Nanobody variants against the RuvC nuclease

RuvC is a bacterial crossover junction endodeoxyribonuclease that cuts Holliday junctions during DNA recombination. The site studied here lay mostly along a helix bearing both hydrophobic and charged side chains, with strand and loop residues at its edge.

Target sequence: MIVMGIDPSTITTGYGIVTYEGNKILPVDFGVIRTNTAQALPSRLLTIFESMSLLIDRFHPDEIAVEEIFQARNAQMALKLGQARGVVILASALKDISTAEYSPREVKLAVVGYGNASKEQVRRMIRDLLSIHKERMEYDAADALAVAVCHCHRVGMRQRMSQ

Starting nanobody (VHH) sequence: QVQLVESGGGMVQPGGSLRLSCAASGFNFSYRAMSWVRRAPGKGPEWVSTINGNGSLTSYADSVKGRFTISRDNAKNTLYLQMNSLKPEDTALYYCARGLRGGIDIGGGHWGQGTQVTVSS

All structures, and all gains, losses and neutral effects described here, were computed estimates and not measurements. Residues are numbered sequentially along each chain, not by an antibody scheme. Each variant was made from and compared with the template, meaning the best design up to that point.

In the starting design, CDR1 placed Y31 against target Q39, while R32 touched target L46 and formed a salt bridge with target E50. Binder A33 also lay against that glutamate and hydrogen-bonded to it through the backbone. In CDR2, T50, N52 and L57 gathered around target L54. From CDR3, L100 rested on target F49, E50 and S53.

The variant with N52Y and L57Q in CDR2 was predicted to bind far worse than the start. Binder N52 had hydrogen-bonded to target S51, and binder L57 had covered target S51, L54 and L55. The variant could not be placed reliably, so its contacts were unknown. A bulky ring and a polar amide may have fitted this largely hydrophobic patch poorly.

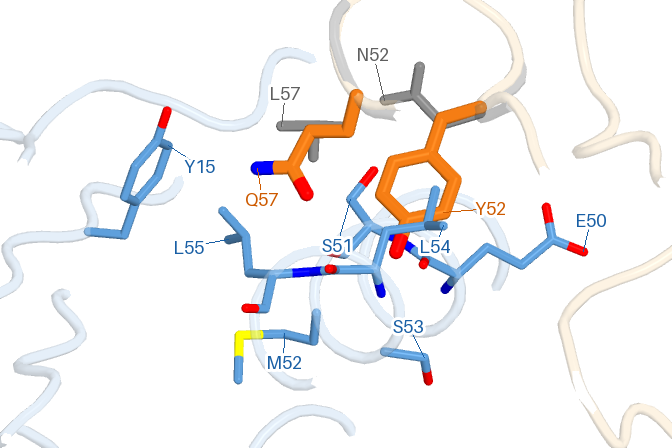
N52Y and L57Q overlaid on the template's pose near target S51, L54 and L55, with old side chains in gray, new ones in orange and target residues in blue. The close-ups each come from a single predicted structure, whose polar contacts are dashed; the description keeps to bonds found in a majority of the models.

With Y31A and A33F in CDR1, predicted affinity decreased sharply. No dependable model of the complex emerged. The mutations removed the ring that had met target Q39 and put a large one where alanine had sat close to target E50, and either could have been responsible.

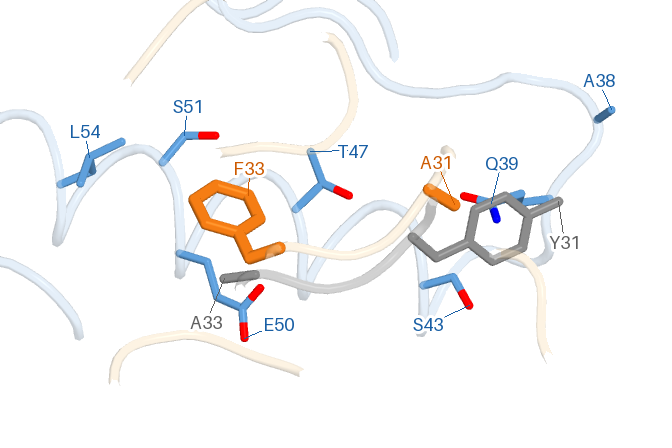
Y31A and A33F with target Q39, T47, E50 and L54.

Combining A33K with L57T also gave a large decrease in predicted affinity. Lysine might seem a natural partner for target E50, but there was no credible bound structure to support that pairing. Threonine, smaller and more polar than leucine, may also have covered target L54 and L55 less well.

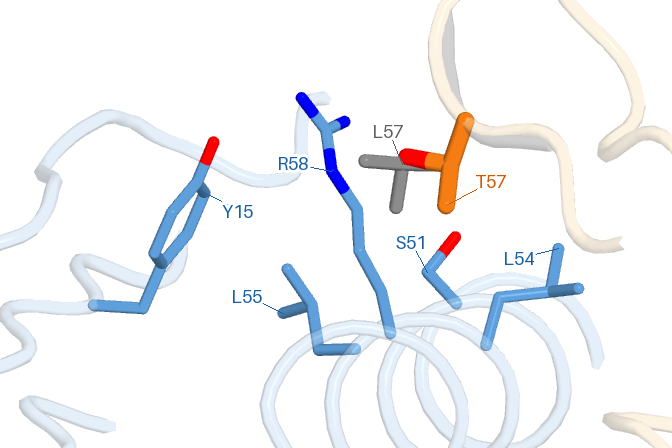
L57T overlaid on the template's pose beside target Y15, L54 and L55.

A variant carrying Y31Q and R32W was predicted to bind much worse, and its position on the target was uncertain. Tryptophan has no charge with which to replace the salt bridge from binder R32 to target E50. That was a plausible cost, though it could not be separated from the loss of the tyrosine beside target Q39.

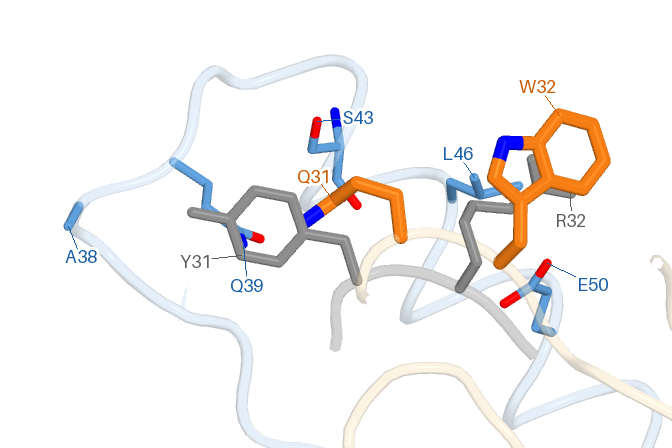
Y31Q and R32W with target Q39, L46 and E50.

When Y31S and A33H were combined, predicted affinity decreased greatly, and no reliable bound arrangement was found. Serine gave up the ring that had rested on target Q39. Histidine, like phenylalanine before it, may have fitted awkwardly where binder A33 had met target E50.

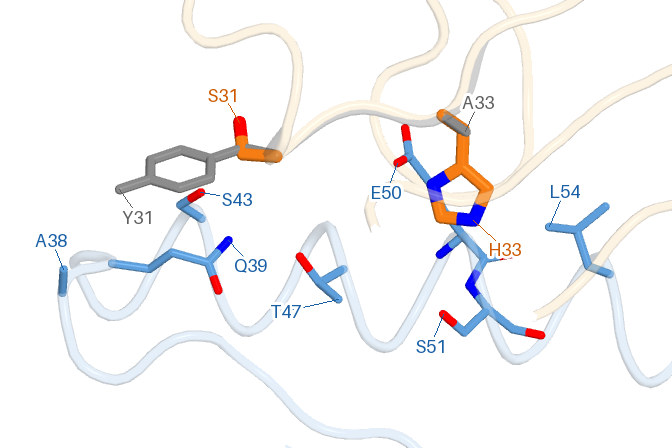
Y31S and A33H overlaid on the template's pose near target Q39, T47, E50 and L54.

R32M together with T50F decreased predicted affinity steeply and left the binding geometry unresolved. Methionine could in principle still touch target L46, but could not form the salt bridge with target E50. Phenylalanine meanwhile added considerable bulk where binder T50 had met target L54. The starting design remained the template.

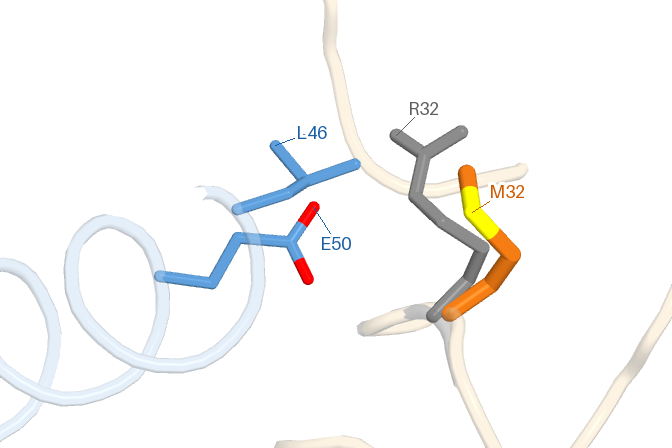
R32M overlaid on the template's pose next to target L46 and E50.

The single CDR2 mutation N54Q increased predicted affinity. The asparagine had made no consistent target contact, whereas glutamine, one methylene longer, hydrogen-bonded to the backbone of target R34 in a strand. Binder Y31 also gained contact with target N36, and binder L100 with target L54. The extra reach probably helped in this setting, and the variant became the template.

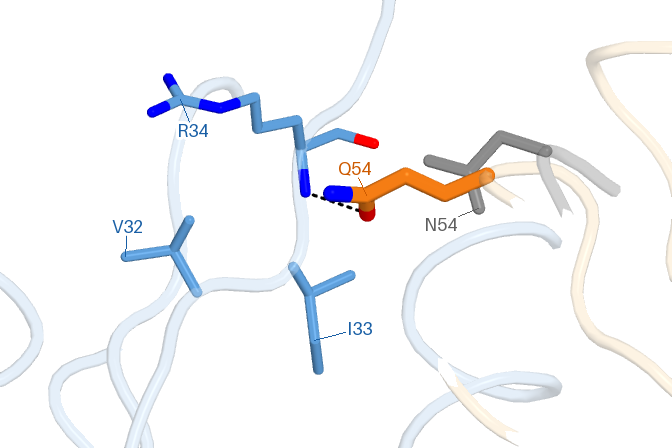
N54Q beside target V32, I33 and R34.

Y31A with Q54D was predicted to bind worse than this template and was not kept. Aspartate lost the hydrogen bond to target R34 and only grazed that residue, despite their opposite charges. Binder A31 exchanged the tyrosine's contacts with target N36 and Q39 for one with target S43, while binder N28 gained a hydrogen bond to target Q39.

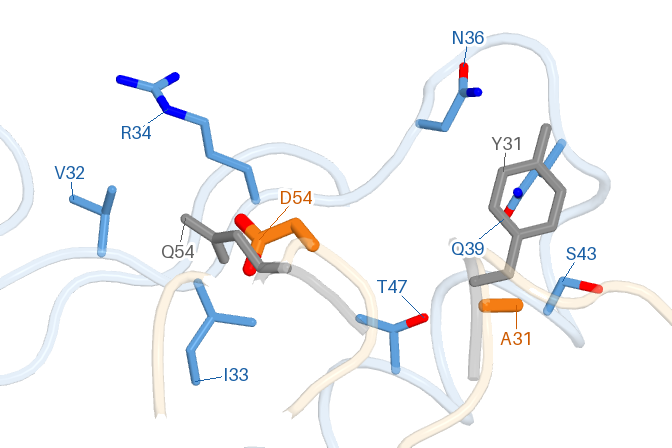
Y31A and Q54D with target R34, N36, Q39 and S43.

Introducing A33L and L57I together increased predicted affinity. Binder L33 kept the backbone hydrogen bond to target E50 and extended to target L54. Binder I57 stayed on target L54 and L55 but traded target S51 for Y15. Elsewhere, the backbone of binder T58 hydrogen-bonded to target R58, binder Y31 shifted its contacts from target N36 and T47 toward Q39 and S43, and binder N52 left target L54. Better hydrophobic packing was a likely explanation, although neither mutation could be credited alone. Both were carried into the template.

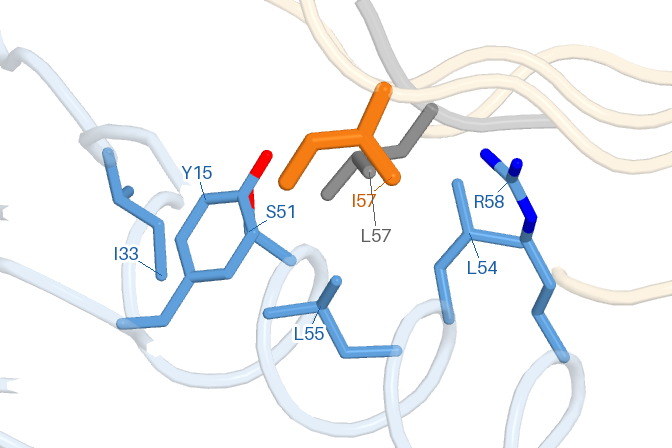
L57I among target Y15, S51, L54 and L55.

On its own, T50F was predicted to bind far worse. Threonine had sat against target L54, and with phenylalanine no trustworthy complex was obtained. There was probably too little room for a ring, which may also have contributed to the earlier result with R32M.

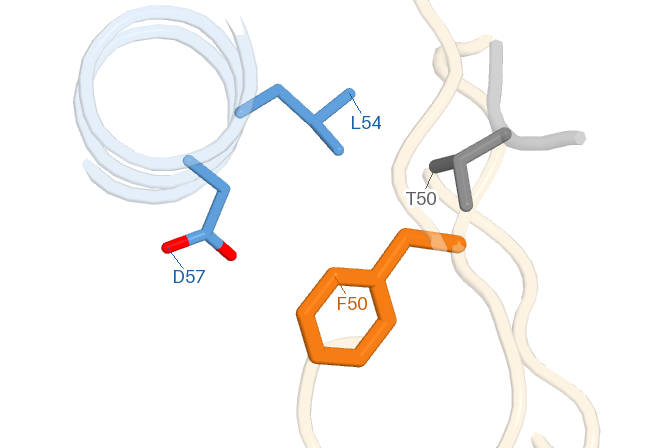
T50F beside target L54 and D57.

Pairing Q54W with the CDR3 mutation R101Y greatly decreased predicted affinity. In the template, Q54 hydrogen-bonded to target R34 and R101 formed a salt bridge with target D57. The variant had no well-defined placement, but exchanging both polar partners for aromatic rings plausibly sacrificed these interactions.

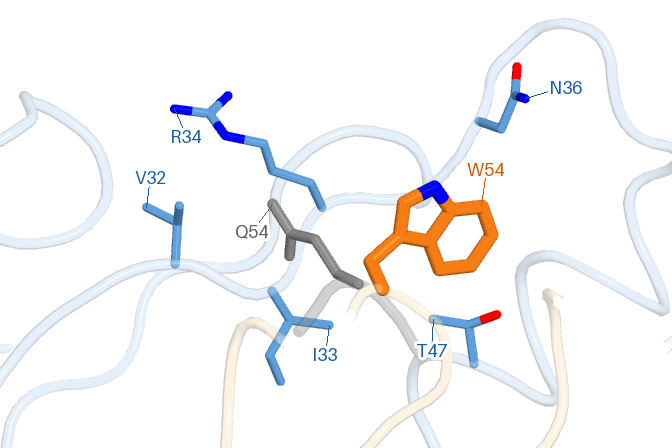
Q54W near target V32, I33, R34 and N36.

The Q54N and L100P variant was likewise predicted to bind much worse, with no reliable bound model. It undid the earlier favorable glutamine and removed a leucine that had lain across target S53, L54 and D57. Proline also restricts the backbone and might have reshaped CDR3.

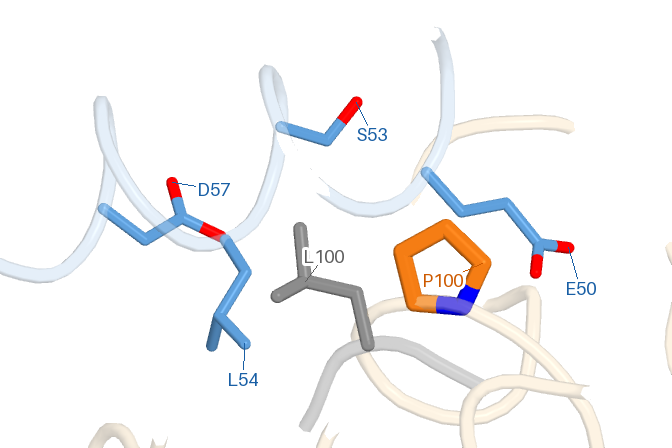
L100P with target E50, S53, L54 and D57.

T58Y and S59Y in CDR2 left predicted affinity essentially unchanged. Binder position 58 kept its hydrogen bond to target R58, which used the binder's backbone and so did not require threonine. Binder Y59 touched target L54, D57 and R58 and hydrogen-bonded to D57, where serine had met only R58. The added contacts brought no evident benefit, and the template was retained.

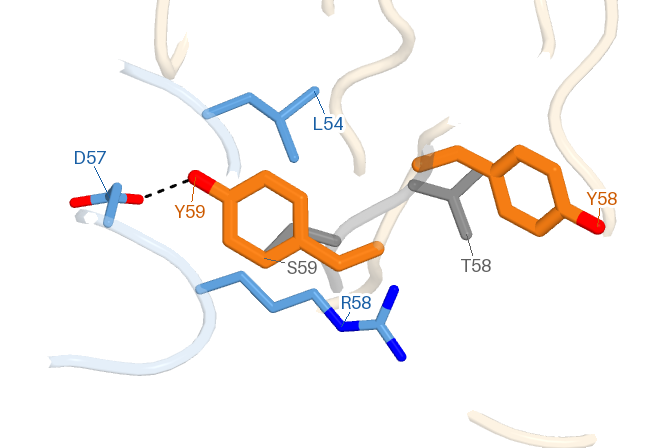
T58Y and S59Y alongside target L54, D57 and R58.

L33S with the CDR3 mutation I106L produced a large decrease in predicted affinity. Serine added a hydrogen bond to target E50 but no longer reached target L54, while binder L106 made a new contact with target F49. Binder L100 moved off target L54 and D57 toward E50, and binder R101 lost its salt bridge to target D57. These losses apparently outweighed the new contacts, though either mutation could have disturbed CDR3.

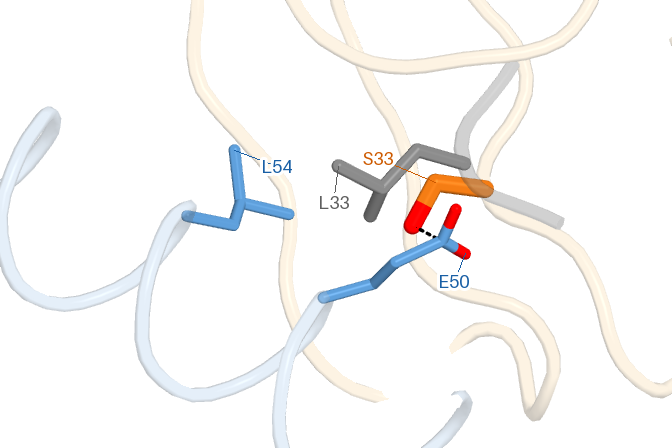
L33S next to target E50 and L54.

With Y31L and L33K, the nanobody was predicted to bind far worse and could not be positioned with confidence. Leucine could not reproduce the hydrogen bond from binder Y31 to target Q39, and lysine put a charge where binder L33 had met target L54. Both variants with K33 thus fared badly, although each carried a second mutation.

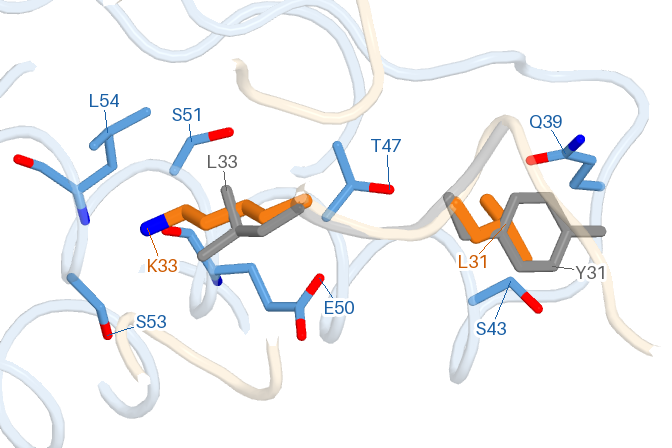
Y31L and L33K overlaid on the template's pose near target Q39, S43, E50 and L54.

The double mutation Y31A and Q54A was predicted to bind better and became the template. Neither alanine made more than glancing contact, and the former hydrogen bonds from these positions to target Q39 and R34 disappeared. Instead, binder N28 hydrogen-bonded to target Q39 and S43, and binder S30 to target Q39. Removing the tyrosine may have let these small polar residues of CDR1 approach the target.

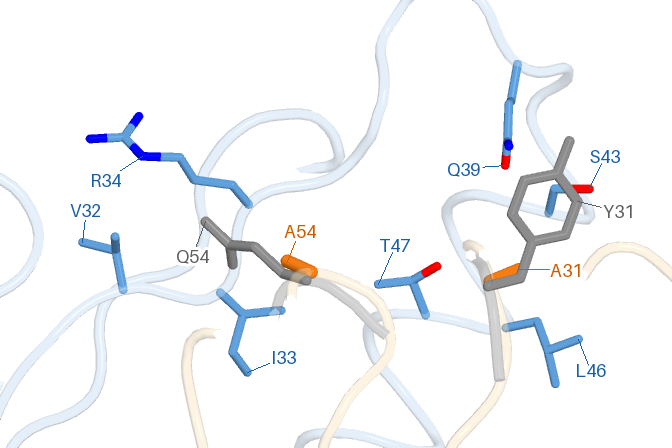
Y31A and Q54A with target R34, Q39, S43 and T47.

A31V made little difference to predicted affinity and was not adopted. Valine settled against target S43, L46 and T47, but binder N28 lost its hydrogen bond to target S43. The two effects may have cancelled.

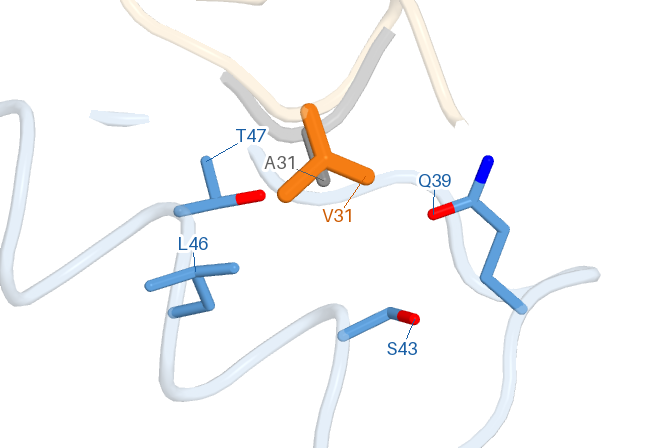
A31V among target Q39, S43, L46 and T47.

The A54Q variant was predicted to bind about as well as the template, which stayed in place. The restored glutamine only brushed target R34 and N36 and did not recover its hydrogen bond. This suggested that Y31A had supplied the gain in the double-alanine variant. It also pointed to aspartate as the liability in the earlier Y31A and Q54D pair, though that pair was made on a different template.

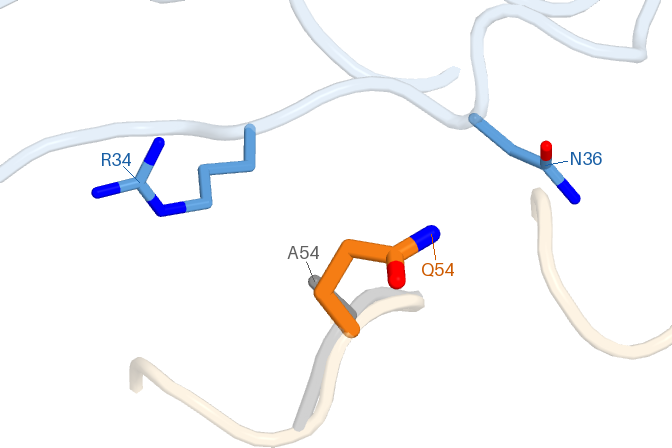
A54Q beside target R34 and N36.

The best design overall carried Y31A, A33L, N54A and L57I relative to the start. It was predicted to bind far better than the starting nanobody, and its interface was modelled with confidence.

Final sequence: QVQLVESGGGMVQPGGSLRLSCAASGFNFSARLMSWVRRAPGKGPEWVSTINGAGSITSYADSVKGRFTISRDNAKNTLYLQMNSLKPEDTALYYCARGLRGGIDIGGGHWGQGTQVTVSS

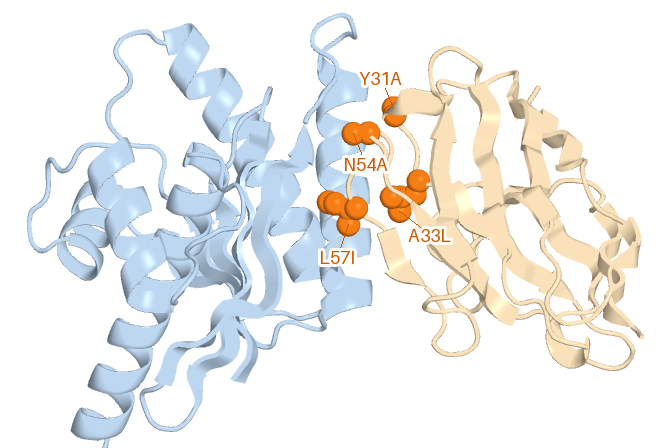
The whole final complex, with the target in pale blue, the binder in pale orange and side chains that differ from the start as orange spheres.

Taken together, the predictions favored a binder that surrounded target L54 with modestly sized, mostly aliphatic side chains: L33, T50, I57 and L100. Two binder arginines flanked this core, R32 pairing with target E50 and R101 with target D57. Small polar residues supplied hydrogen bonds, from binder N52 to target S51 and from binder N28 and S30 to the edge around target Q39. Alanine or valine suited binder position 31, and with alanine there, position 54 accepted alanine or glutamine about equally.

The clearest thing to avoid, by these predictions, was phenylalanine at binder position 50. Paired mutations argued less directly against aromatic, charged or small polar residues at binder position 33, polar residues at 57, aspartate or tryptophan at 54, proline at 100 and the loss of either arginine. Extra contacts alone did not reliably increase predicted affinity, and the favored designs kept both the hydrophobic core and its flanking salt bridges.